The starting design is a 70-residue minibinder that lies across the arabinose-binding domain of a Paenibacillus alpha-L-arabinofuranosidase B domain-containing protein. All structures and effects on binding described here are computed, and none has been tested experimentally.

Target: MRVKSEIAYNAESQWKMVKGLADASAISIESASKPGYFLRHKDGKVWLEANDNTTQFKNDATWHLRTGLANSWAVSFESYNISGAYLRHRDGLLEISSISTDLDRQDATFYVK

Starting design: MTLTLDEAARRFAARGIRSALVRDDDGWYLVEFERRRRDARGEPVPAYRRLRRWDPDRDSALIFDLEAAA

The binder's last strand and tail pair through their backbone with the target's W15, M17, T109, Y111 and K113. Binder residues L3, L5, A8, F12, A20, V22 and F33 surround the target's W73, while the binder's L21, W28, W54 and F64 cover a largely nonpolar surface that includes the target's M17, I27, V75 and V112. Mutations are all in the binder, and each mutant is built on the running best, initially this design.

The M1→F, L62→Q mutant is dropped, as it is predicted to bind worse. M1 only grazes the target's S72, and L62 shares a backbone hydrogen bond with the target's M17. Glutamine could in principle keep that bond, and the mutant has no reliable pose to explain the loss.

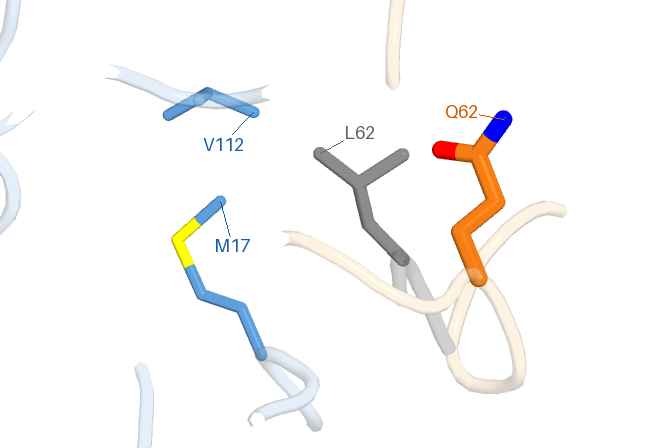
L62→Q beside the target's M17 and V112, with the old side chain gray, the new one orange and target residues blue. The close-ups each come from a single predicted structure, whose polar contacts are dashed; only those that persist from model to model count as bonds in the text.

Under F12→L and E67→N, the interface is expected to weaken. F12 lies against the target's W73 and Y111, and E67 forms a salt bridge with the target's K113. The mutations remove an aromatic ring and a charge, but with the pose uncertain, neither can be singled out.

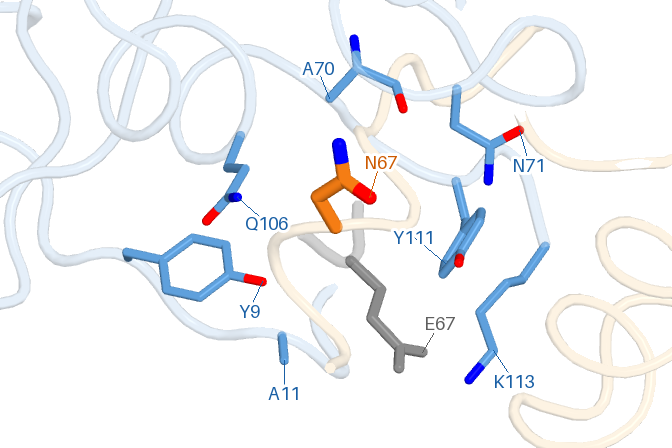
E67→N laid onto the earlier design's pose, near the target's Y111 and K113.

With F12→I, V22→S, W54→Y and L66→F, the binder ranks far below the running best in predicted binding. The original residues meet the target at W73 and Y111 (F12), W73 (V22), M17 and I27 (W54), and F110 (L66). No dependable pose emerges, perhaps because so much nonpolar packing changes at once.

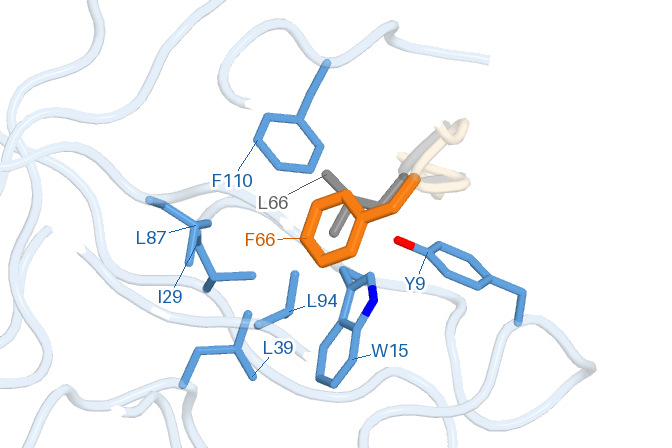
L66→F among the target's Y9, W15, L94 and F110.

Here L5→T and L21→Q lower predicted binding sharply. L5 rests on the target's W73, and L21 on its M17 and V112. Polar groups are costly to bury against such side chains, a plausible cause, although the mutant cannot be placed with confidence.

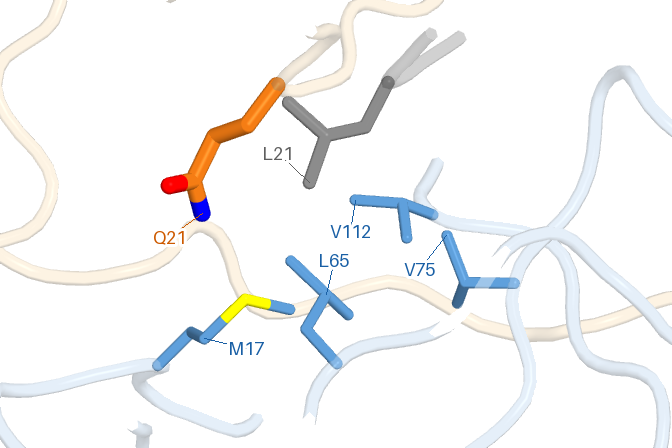
L21→Q laid onto the earlier design's pose, near the target's M17, V75 and V112.

The M1→L, W28→M mutant is set aside, with much worse binding predicted. M1 has little contact to lose, whereas W28 spans the target's L65, R66 and V75. A thin, flexible methionine may not replace that broad ring, but there is no trustworthy pose to check.

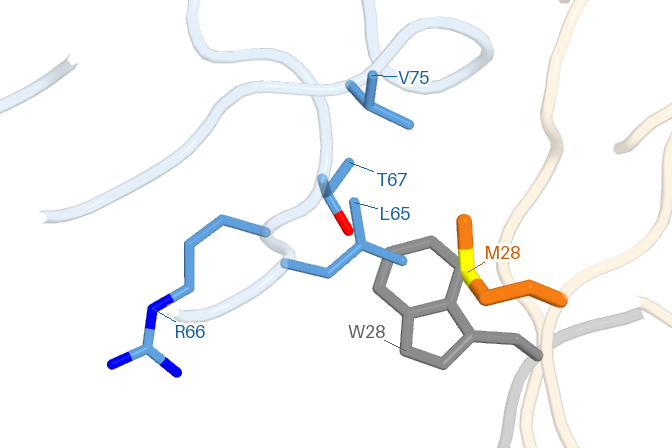
W28→M beside the target's L65, R66 and V75.

Under I17→A and L21→Y, the modeled interface becomes much weaker. Alanine shortens the side chain touching the target's Y111, while tyrosine adds bulk against its M17 and V112. A gap or crowding could be responsible, though the pose is unresolved.

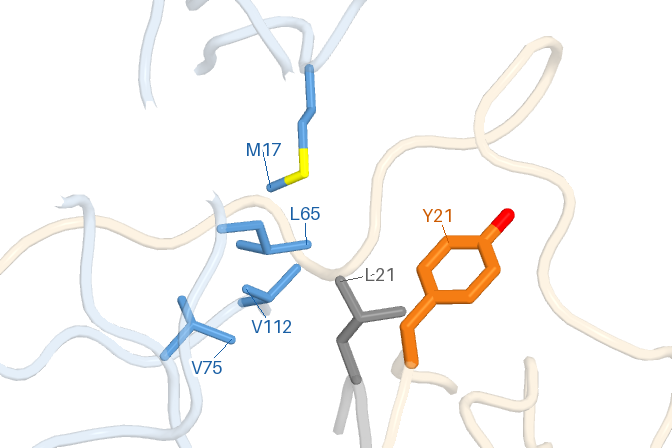
L21→Y laid onto the earlier design's pose, near the target's M17, V75 and V112.

With I17→M and A68→I, the binder is expected to fall below the running best. I17 contacts the target's Y111, and A68 sits against the target's H89 with a backbone hydrogen bond to its Y9. Branched isoleucine may fit poorly there, but no firm pose supports that guess.

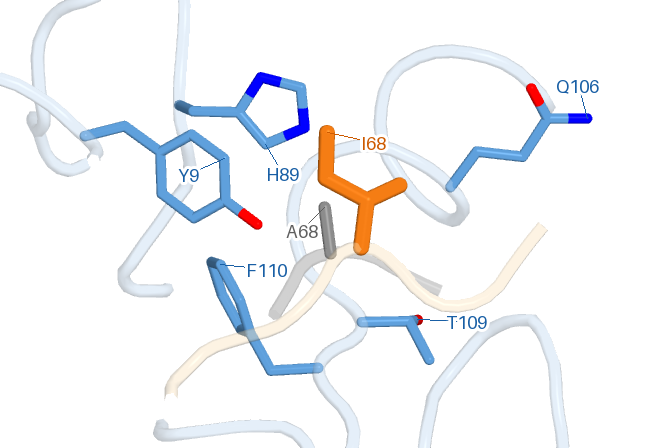
A68→I near the target's Y9, H89 and F110.

Here L3→F and P56→W reduce predicted binding. L3 touches the target's W73 and P56 its I27. Both are loop residues replaced by larger aromatics, which may disturb the loops, though the new contacts cannot be modeled reliably.

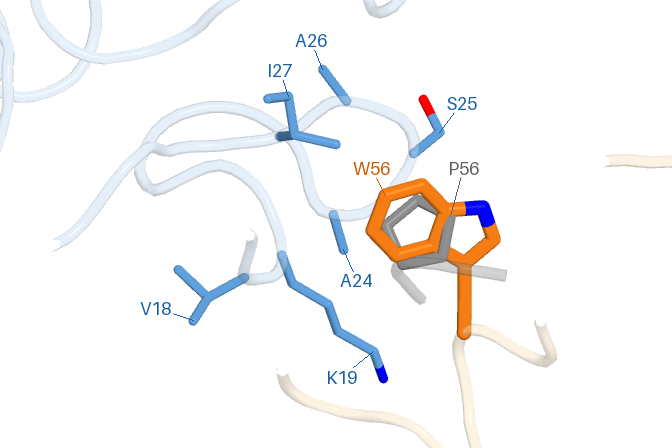
P56→W near the target's A24, S25 and I27.

The S19→R, A61→P mutant is predicted to bind better and becomes the running best. Serine scarcely reaches the target, whereas arginine lies against the target's K113. Proline keeps alanine's contact with the target's K16, adds its V18, and may stiffen the loop entering the last strand. The binder's D57 also gains a salt bridge to the target's K19, and its I63 meets the target's Q14. Either mutation could drive the gain.

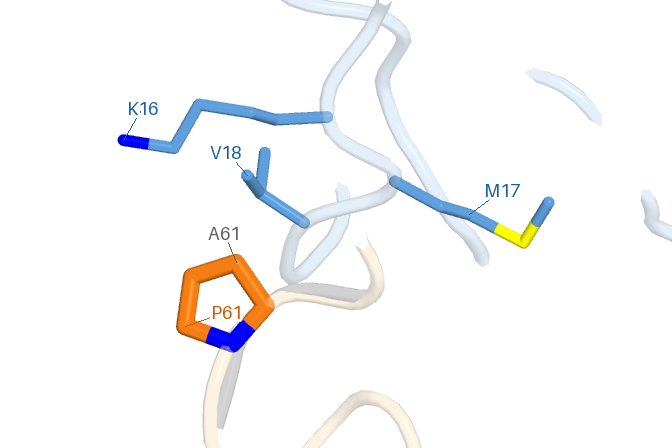
A61→P beside the target's K16, M17 and V18.

Under D57→A, P61→S, I63→L and E67→L, the predicted interface weakens. Positions 61 and 63 keep their partners, and L67 adds the target's I7. However, the salt bridges from D57 and E67 to the target's K19 and K113 disappear, as does the backbone bond between the binder's D65 and K113. Looser strand pairing may contribute.

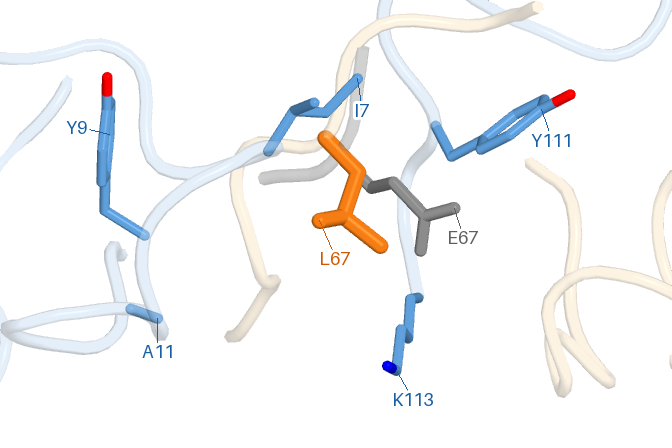
E67→L near the target's I7, Y111 and K113.

With I63→T, D65→E, E67→V and A68→P, the binder rises above the running best in predicted binding, and all four are carried forward. T63 still touches the target's Q14. The longer E65 takes over the salt bridge to the target's K113, while V67, a good strand former, keeps the backbone bond to the target's Y111. P68 loses alanine's hydrogen bond to the target's Y9 but still nestles against its Y9, H89 and F110. The binder's R19 now bonds to the target's backbone at K113, and its Y48 reaches the target's W73. The credit belongs to the set.

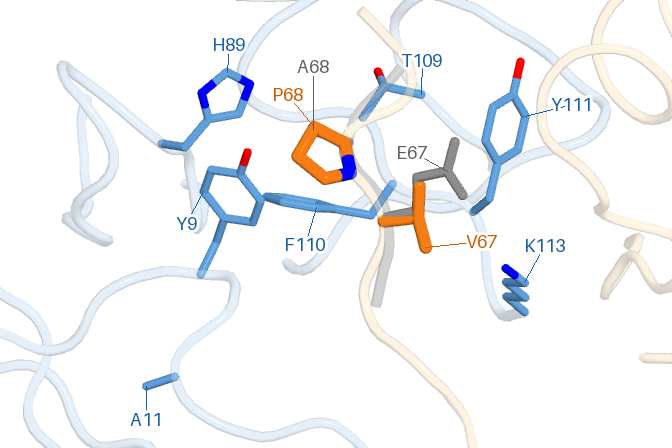
E67→V and A68→P near the target's Y9, H89, F110, Y111 and K113.

Here L62→M and E65→Q cut predicted binding steeply. Both positions keep their backbone pairing, but neutral Q65 loses the salt bridge to the target's K113 and picks up its E12. The binder's L21 also leaves the target's V75 and V112, so lost packing may matter alongside lost charge.

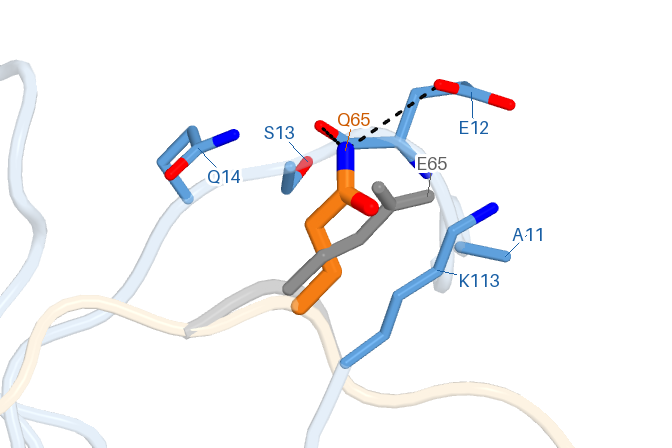
E65→Q near the target's E12, Q14 and K113.

The D57→E, L66→D mutant is discarded, since it is expected to bind far worse. E57 stays by the target's A24 but loses the bonds to its K19. D66 gives up leucine's packing on the target's F77 and F110 and touches its W15 instead. A charge among aromatic rings is the likelier problem.

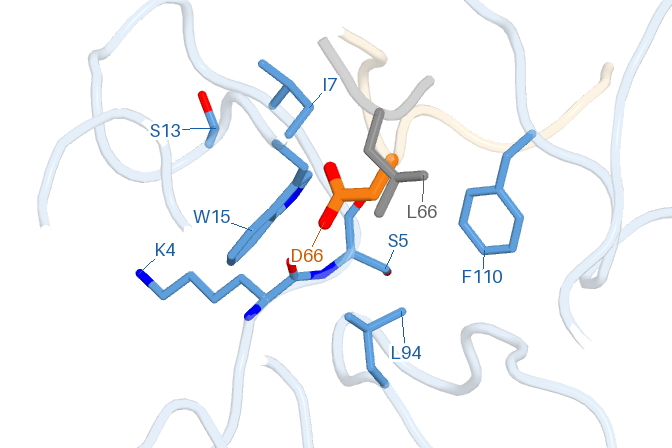
L66→D near the target's W15, L94 and F110.

Under I17→Y and P68→A, the computed interface gets weaker. Y17 keeps isoleucine's partners, the target's Y111 and K113. Alanine retains the target's H89 but loses its Y9 and F110, and the binder's R19 and Y48 lose their recently gained interactions. Proline may help hold this arrangement, although its effect is not isolated.

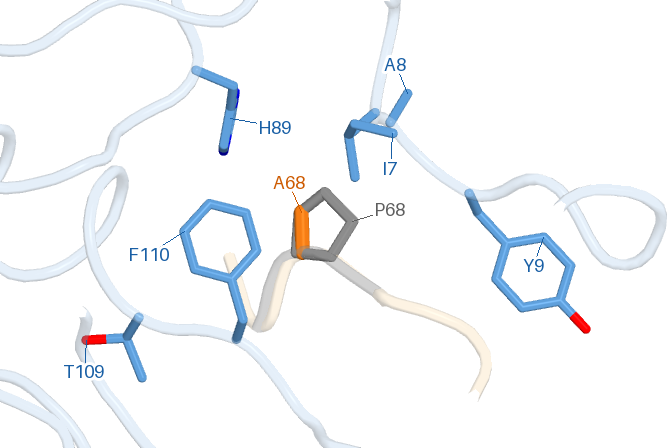
P68→A near the target's Y9, H89 and F110.

With L21→I and Y48→V, the binder is predicted to trail the running best. Isoleucine keeps the target's V75 and V112 but misses its M17, and valine no longer makes steady contact where tyrosine met the target's W73. Reduced reach at either site could explain this.

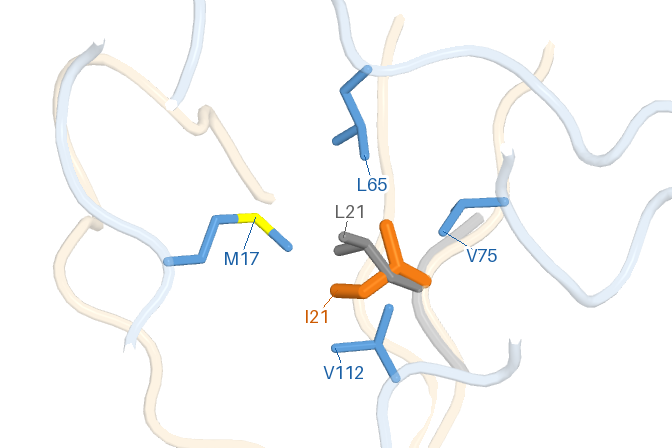
L21→I near the target's M17, V75 and V112.

Here D57→A and A69→V raise predicted binding, and both are kept. A57 still touches the target's A24 but gives up the bonds to its K19, so that salt bridge appears dispensable. V69 preserves the backbone bond to the target's T109 and extends its packing from T109 and Y111 to Q106 and F110. New backbone-mediated bonds also link the binder's M1 to the target's L69 and its A70 to the target's H89. Valine's fuller packing is the more plausible benefit, though it is not tested alone.

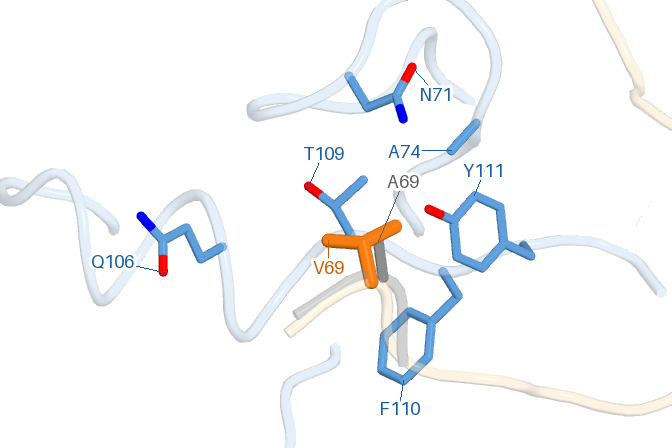
A69→V near the target's Q106, T109, F110 and Y111.

This last mutant is the overall best, with a confidently modeled interface and far better predicted binding than the start. It carries S19→R, D57→A, A61→P, I63→T, D65→E, E67→V, A68→P and A69→V.

Final design: MTLTLDEAARRFAARGIRRALVRDDDGWYLVEFERRRRDARGEPVPAYRRLRRWDPARDSPLTFELVPVA

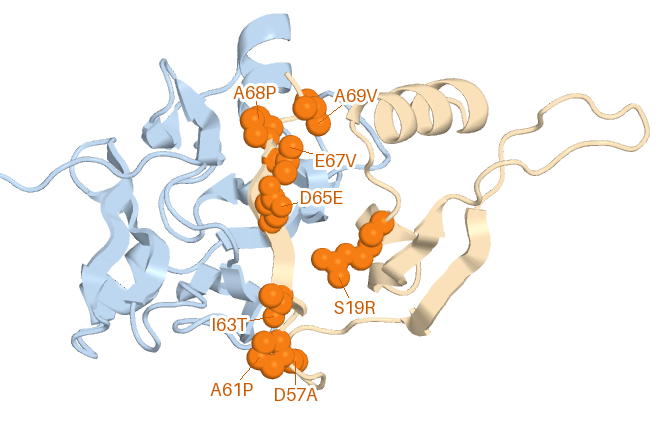
The final complex, with the target pale blue, the binder pale orange and side chains that differ from the start as orange spheres.

For this target, the predictions favor an extended binder strand at positions 62 to 69, paired with the target's backbone and backed by close-fitting nonpolar side chains. F64 covers the target's W15, M17 and V112, L66 meets its F77 and F110, P68 fits its Y9 and H89, and valines at 67 and 69 lie along its Y111. Glutamate at 65 and arginine at 19 accompany the gains near the target's K113, as does proline at 61 near its V18.

Away from the strand, the models favor keeping the binder's L5, F12, V22 and Y48 around the target's W73, I17 against its Y111, and L21, W28 and W54 over its M17, I27 and V75 surface. They disfavor polar or charged replacements at nonpolar contacts such as 21 and 66, and shrinking the large aromatics. Extra bulk is no sure gain either, since every tested replacement of I17, L21 or L66 belongs to a weaker-ranked mutant. Because mutations always come in groups, these preferences for individual positions remain inferences.